Designing a minibinder against a DUF2299 domain-containing protein from Acidilobus

Target sequence: MGLKDDVIRWLKEEEIDSEEVPVPPGAPVEWALNATVKAPLKVMIGVQKPKTKVDRLVLSMIVKVAEQHRSALMSMSEKERAKLMNRLLSNVTSLCPSCIIVFQPQLDIPDTIVVSKVIYDDDIGPMSLGESVRTLVNEYAIIVSFFNSEVAKADQGPSTVMHM

Starting binder: NNYKYELLDREEYSEDDDDEDIFGDELEDEKGNKYKVYNLVKYRYKNKTTGQIFYLYIYDLKDVETDEPVMTLIVIDFED

Predicted starting complex, target first:
């Protein structure tokens, strides 16, 4: 029984269904799975085995930023937008300092956000897989919650502040 | 622009480009479902702190029978 079958089984033990993704020619991937996590939000987590290394797993998720949120970011001043998006970056980084976190095309008005986590050969197992999936689900939740609350709220005028 | 990473190269390929190497063949899973790639973006990044080069490939796949988008495959690879 190979590593792919083990990963499928470990995901099922966490009640996570997975499907094999056919690997396009030329991709540097031995195999790939899409894992569907249903709670608290439906999240698709990619799990892949790179060709060029001894046992290593790469887990990835992607957020495609909704057009209304991109429009809200565009309507902000450059200073307000930078402050907001640097806060998002800080929150996402703090949850997983070892993750690869990419904002495309750039941080301040992204189209997409990719978060990837690597499990290195000695650490591959059911616990590390489960923890890594939960980390990426939490990253997804932080990003989605941020856009739904903070980006939408950025159109509100400032509140008068009473100092005590 | 990422605070940790320098984008070194970006190449985007779409089905309309008629690139047979990327878009010519159907992909089949173990259950017999058939897919085609309809978009691919390749990114090459450098970690500003460590100097390590990594690649991000984003494949968009559609179902051959319905012509509907069905999944995205994210590939991360490293240059060692």
């Amino acid at each position: 029984m190979g590593l792919k079958d083990d990963v499928i089984r470990w995901l099922k033990e966490e009640e996570i269904d997975s499907e094999e993704v056919p690997v396009p020619p030329g991709a540097p991937v031995e195999w790939a799975l899409n894992a569907t996590v249903k709670a608290p939000l439906k999240v698709m987590i990619g799990v892949q085995k790179p060709k060029t290394k001894v046992d290593r797993l790469v887990l990835s998720m992607i957020v495609k930023v909704a057009e209304q949120h991109r429009s809200a970011l565009m309507s902000m001043s450059e200073k307000e937008r930078a402050k907001l998006m640097n806060r998002l970056l800080s929150n996402v980084t703090s949850l997983c300092p070892s993750c690869i976190i990419v904002f495309q095309p750039q941080l301040d008005i992204p189209d997409t956000i990719v978060v990837s986590k690597v499990i290195y050969d000695d650490d591959i197992g059911p616990m590390s897989l489960g923890e890594s999936v939960r980390t990426l689900v939490n990253e997804y939740a932080i990003i989605v919650s941020f856009f739904n609350s903070e980006v939408a709220k950025a159109d509100q005028g400032p509140s008068t502040v009473m100092h005590m | 622009n990422n605070y940790k990473y320098e984008l070194l190269d970006r190449e985007e390929y779409s089905e309309d480009d008629d690139d047979e190497d990327i878009f010519g063949d159907e992909l089949e899973d173990e259950k017999g479902n058939k897919y085609k790639v309809y978009n691919l973006v390749k990114y090459r990044y450098k970690n500003k702190t460590t100097g390590q080069i990594f690649y991000l490939y984003i494949y968009d796949l559609k179902d051959v029978e319905t012509d509907e988008p069905v999944m995205t495959l994210i590939v991360i690879d490293f240059e060692d």

All structures and binding outcomes here are computed predictions, not measurements.

1. Q: Binder loop residue N2 grazes target I101–F103, its neighbor Y3 contacts target L89 and T93, and V75 in strand 5 rests on target P28 and V29. Judge the N2D, Y3D, V75E candidate: does predicted binding drop from the starting design, the first incumbent?
A: Yes, sharply. No reliable bound arrangement emerges, so contacts cannot assign blame, though a carboxylate against nonpolar proline and valine is plausibly costly.

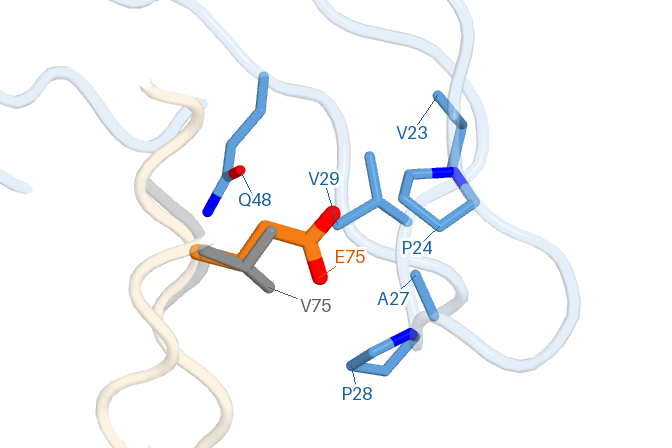
V75E near target P28 and V29, with the old side chain gray, the new one orange and target residues blue. Throughout, dashed lines are the polar contacts of just the one model drawn; the text counts only contacts that most of the models share.

2. Q: Binder Y3 meets target L89 and T93, E28 in strand 2 brushes target P22, and Y43 in strand 3 leans on target Q104. Do Y3S, E28F and Y43N sacrifice binding strength?
A: No, predicted strength is roughly preserved, and the incumbent stays. S3 loses its contacts, F28 remains marginal, and N43 hydrogen-bonds to target Q104. Neither tyrosine appears essential.

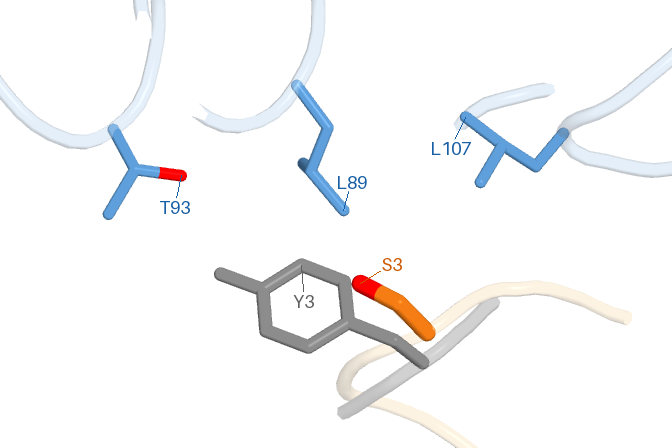
Y3S beside target L89, T93 and L107.

3. Q: Binder K4 skims target T93, P97 and C99. Y5 (strand 1) and F54 (strand 4) cover target I100 and V102, while I74 (strand 5) meets target S60 and I62. What is the binding outcome of K4A, Y5W, F54A and I74M?
A: A predicted reduction. Both alanines disengage, and W5 keeps the packing but loses tyrosine's hydrogen bond to the target I101 backbone. M74 adds contacts with target Q48, M61 and V114. Removing the F54 ring from a nonpolar patch may outweigh these additions.

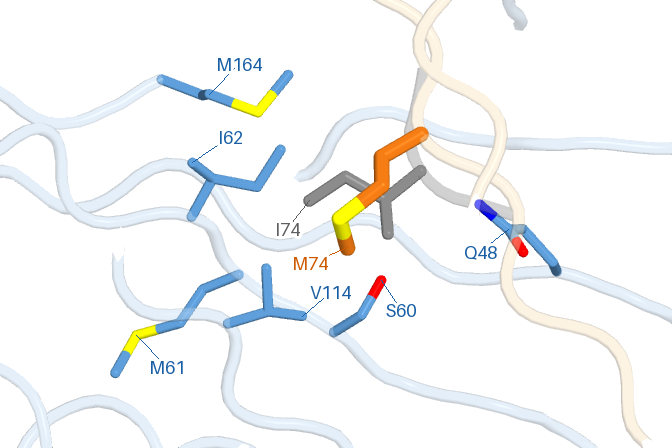
I74M among target Q48, S60, M61, I62 and V114.

4. Q: Binder Y5 and Y45 (strand 3) both touch target V102 and hydrogen-bond to target I101 and Q104, respectively. For Y5F with Y45M, which way does binding move, if at all?
A: Upward: predicted binding improves, making this the incumbent. F5 lies against target I100 and I101, M45 against target V102, and binder Y3 gains a hydrogen bond to the target F103 backbone. Nonpolar packing seems to serve this patch without the two hydroxyls, though neither change is tested alone.

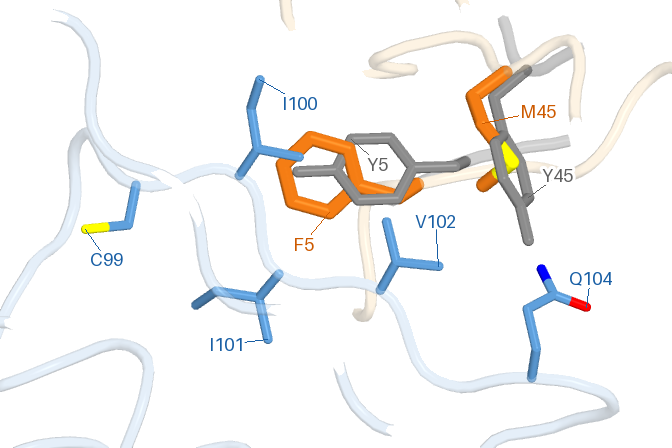
Y5F and Y45M along target I100, I101, V102 and Q104.

5. Q: Binder L7 in strand 1 just reaches target Q104, and L56 in strand 4 covers target V102 and V114. Judge the L7I, L56S candidate: does predicted binding drop?
A: Yes, it drops. I7 picks up target P105, but S56 only grazes target Q104. Serine is probably too small and polar to replace leucine against the valines.

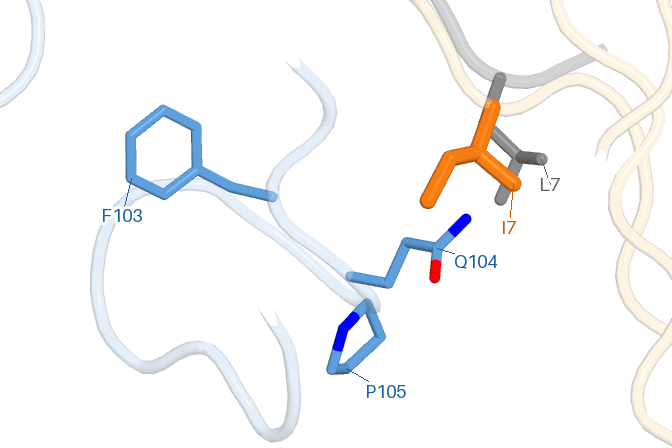
L7I near target F103, Q104 and P105.

6. Q: Binder loop residue E30 sits near the like-charged target E20, and I74 touches target S60, M61 and I62. Do E30R and I74H sacrifice binding strength?
A: No, modelled strength is about the same, and neither change is kept. R30 finds no lasting partner. H74 retains target I62 and makes backbone hydrogen bonds to target Q48 and M164. Losses elsewhere, including binder K31's salt bridge to target E19, may cancel any relief from repulsion.

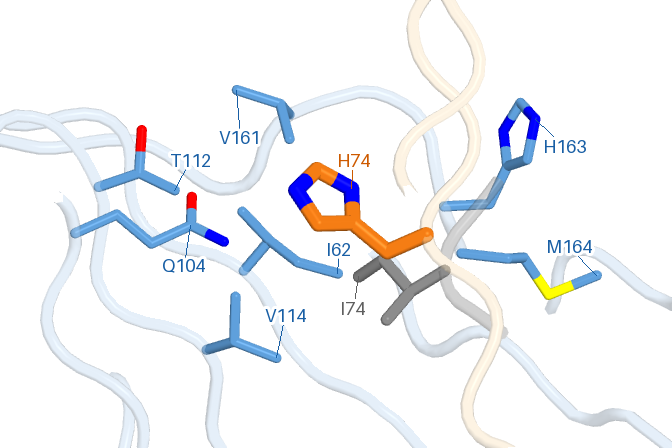
I74H beside target I62, V114 and M164.

7. Q: In the binder's loops, D25 brushes target P25 and T49 has no stable contact, while I74 lies against target S60–I62. What is the binding outcome of D25H, T49K and I74L?
A: No meaningful predicted shift, so the incumbent stands. H25 settles on target P25. L74 touches target I62 and V114, and its backbone hydrogen-bonds to target Q48. Binder L56 loses target V114, suggesting that packing is mostly redistributed.

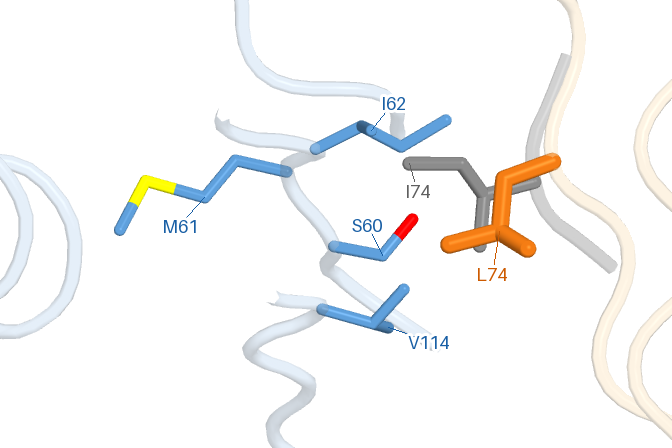
I74L among target S60, M61, I62 and V114.

8. Q: Binder D25 skims target P25, while I58 in strand 4 and I74 both meet target I62. For D25H, I58F and I74L, what is the direction of any shift in binding?
A: Upward: computed binding improves, and all three changes carry forward. H25 and L74 repeat their contacts from candidate 7, and F58 spans target I62 and V114. That comparison points to I58F, whose larger ring may fill this nonpolar site better, although T49K is also absent here.

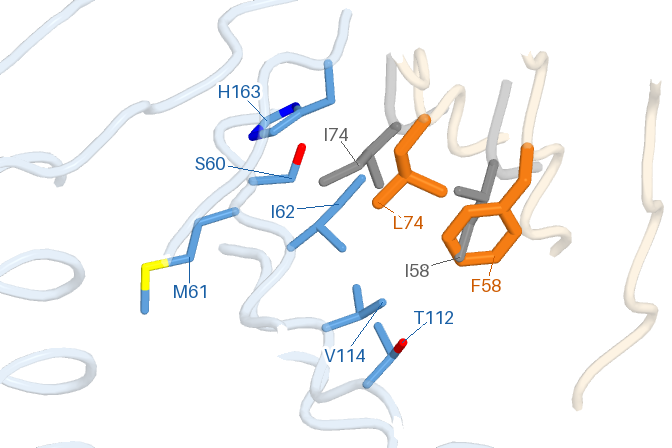
I74L and I58F around target I62 and V114.

9. Q: Binder Y43 rests on target Q104. I76 in strand 5 touches target V58 and hydrogen-bonds through its backbone to target Q48. Judge the Y43K, I76A candidate: does predicted binding drop?
A: No, it holds steady, and the incumbent remains. K43 hydrogen-bonds to target Q104. A76 gives up the packing but keeps the backbone bond, which may matter more here than side-chain bulk.

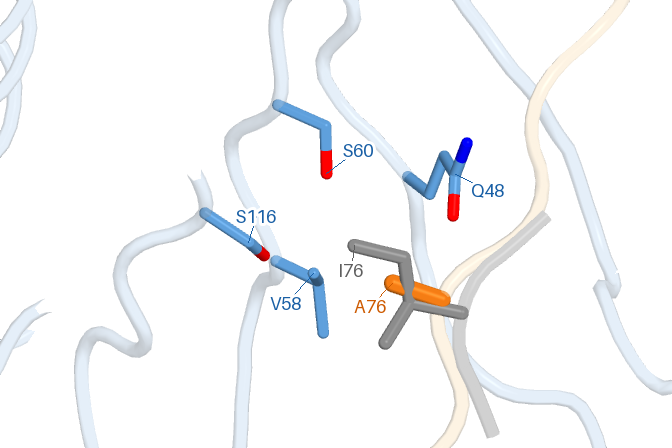
I76A near target Q48, V58, S60 and S116.

10. Q: Binder L27 in strand 2 lines target P22–P24, M45 meets target V102, M71 in strand 5 meets target M162, and terminal D80 forms a salt bridge with target R56. Do L27I, M45N, M71I and D80K sacrifice binding strength?
A: Yes, predicted strength falls. I27 adds target P25 and I71 moves to target P22, but N45 hardly reaches target V102 and K80 loses the salt bridge. Lost nonpolar packing and the charge reversal could both contribute.

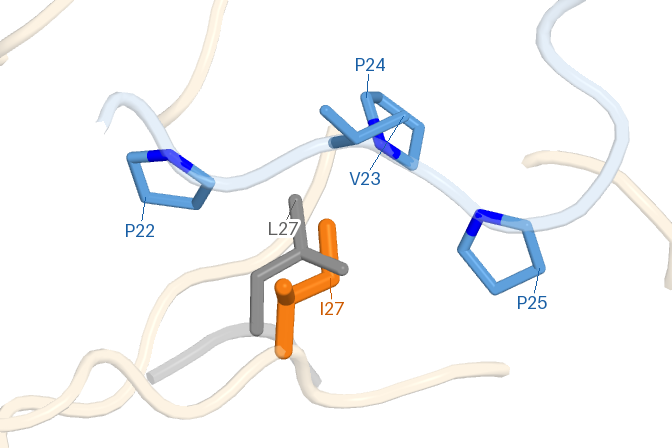
L27I along target P22, V23, P24 and P25.

11. Q: Binder H25 lies on target P25, and D80 pairs with target R56. What is the binding outcome of H25W with D80W?
A: A large predicted reduction. The binder cannot be placed with confidence, so no contacts explain the result. Tryptophan cannot replace a salt bridge, and its bulk may suit either loop position poorly.

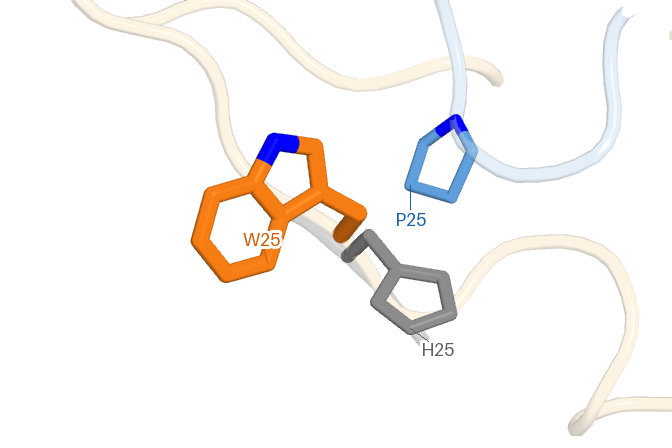
H25W beside target P25, with the candidate laid onto the incumbent's pose.

12. Q: Binder F54 covers target I100 and V102, while T72 in strand 5 lightly touches target I62, M162 and H163. For F54Y with T72Y, which way does binding move, if at all?
A: Downward: predicted binding deteriorates greatly. The binder docks differently, with Y54 at target V21 and P22, and Y72 at target P28 and P50. A hydroxyl on the nonpolar patch or extra bulk at binder position 72 might disfavor the earlier arrangement.

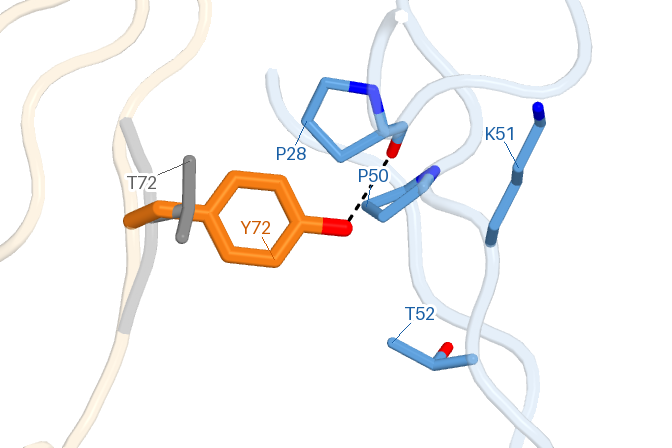
T72Y near target P28 and P50, with the old binder laid onto the new pose.

13. Q: Binder N2 grazes target L89, F54 covers target I100 and V102, and V75 fits against target P28 and V29. Judge the N2L, F54K, V75Y candidate: does predicted binding drop?
A: Yes, steeply. L2 has no lasting contact, K54 keeps only target I100, and binder Y3 loses target F103. Y75 reaches further, adding target P22, P24, A27 and M164. Its wider reach apparently cannot offset a charge on the nonpolar patch, or its bulk is itself disruptive.

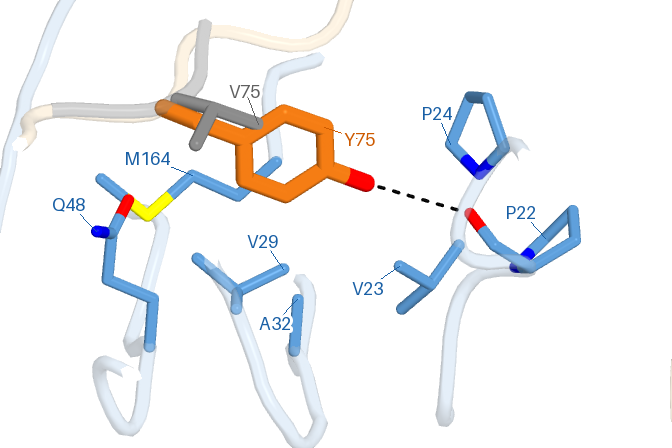
V75Y among target P22, P24, V29 and M164.

14. Q: In binder strand 5, L74 contacts target I62 and V114, and D77 touches target P28. Do L74R and D77I sacrifice binding strength?
A: Yes, predicted strength suffers badly. I77 still meets target P28. R74 keeps target I62 and the backbone bond to target Q48 but loses target V114. The likelier cost is placing arginine's charge in hydrophobic surroundings.

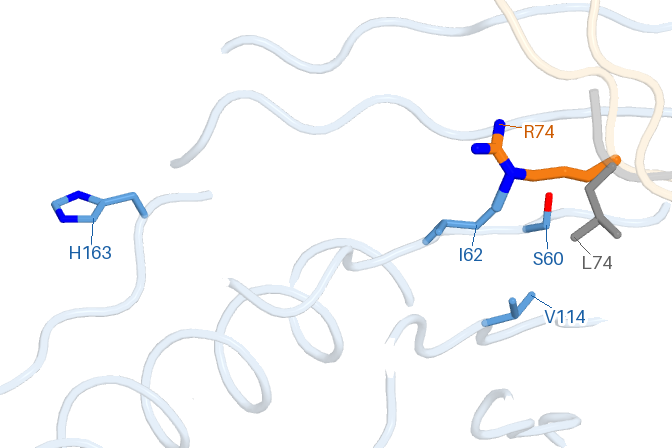
L74R beside target S60, I62, V114 and H163.

15. Q: Binder D29 in strand 2 touches target P22, F54 and L56 share target V102, and L74 meets target I62 and V114. What is the binding outcome of D29F, F54A, L56R and L74Q?
A: A large modelled reduction. F29 stays on target P22 and R56 reaches target V102 and V114, but A54 disengages and Q74 retains only target I62. Removing three large hydrophobic side chains probably undermines the center of the interface.

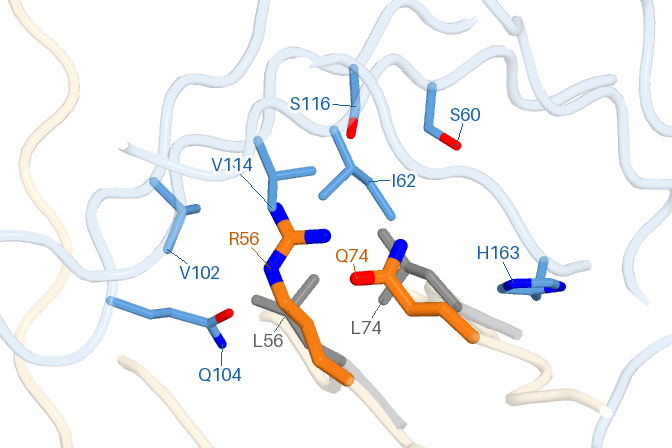
L74Q and L56R near target I62, V102 and V114.

16. Q: Binder N2 brushes target L89, D29 meets target P22, L74 covers target I62 and V114, and I76 covers target V58. For N2Y, D29P, L74E and I76E, what is the direction of any shift in binding?
A: Downward: predicted binding is far weaker. Y2 makes no stable contact, and P29 keeps target P22. E74 and E76 hydrogen-bond to target S60 and S116, respectively, but these bonds probably fail to repay the cost of stripping water from two nearby carboxylates.

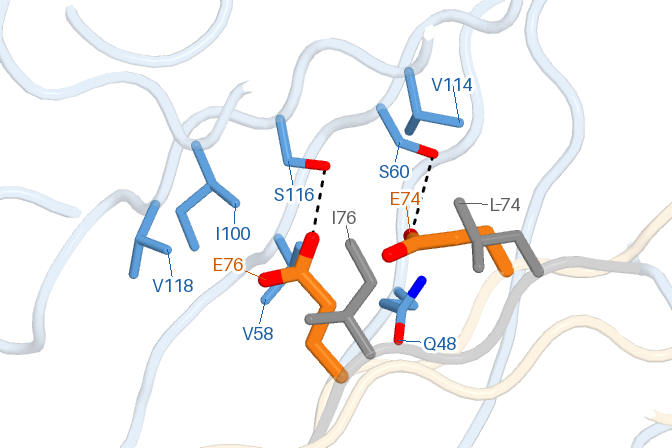
I76E and L74E among target Q48, V58, S60 and S116.

17. Q: Binder N1 rests on target helix residue N86, while V41 (strand 3), Y55 and L61 (both strand 4) lack lasting target contacts. Judge the N1S, V41H, Y55S, L61Y candidate: does predicted binding drop?
A: No, it climbs, and this becomes the incumbent. S1 hydrogen-bonds to target N86 and Y61 to the target P22 backbone, while H41 and S55 remain unengaged. The new bonds may secure the interface's edges, though no single change can be credited.

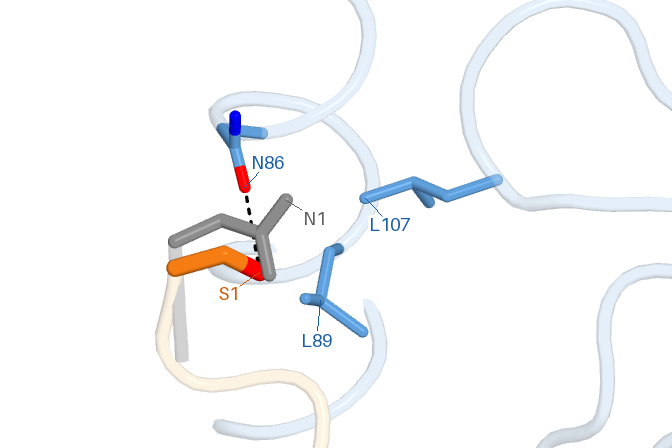
N1S near target N86, L89 and L107.

Candidate 17 is the best design overall, carrying N1S, Y5F, D25H, V41H, Y45M, Y55S, I58F, L61Y and I74L. It is predicted to bind far better than the starting design, with a confidently modelled interface.

Final binder: SNYKFELLDREEYSEDDDDEDIFGHELEDEKGNKYKVYNLHKYRMKNKTTGQIFSLYFYDYKDVETDEPVMTLLVIDFED

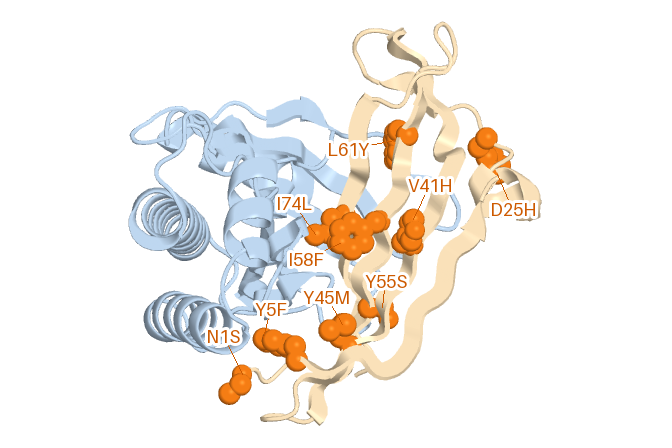
The final complex, with the target pale blue, the binder pale orange and side chains that differ from the start as orange spheres.

The predictions favor a hydrophobic binder face over the target's strands: F5, M45, F54 and L56 around target I100 and V102, F58 and L74 on target I62 and V114, and F78 on target V58 and V118. Binder L27, V37, Y57, Y59 and V75 line the target's proline-rich loop from P22 to V29. Polar support comes from the backbones of binder positions 74 and 76 bonding to target Q48, the hydrogen bonds of binder S1 and Y61, and binder D80 pairing with target R56.

Binder positions 3 and 43 appear forgiving, 76 accepts alanine, and 74 accepts isoleucine, leucine or histidine. Because changes come in groups, the warnings are inferences: the predictions disfavor replacing binder F54, V75 or D80, putting polar side chains at 56, and introducing charge at 74 or 76, even when new hydrogen bonds form.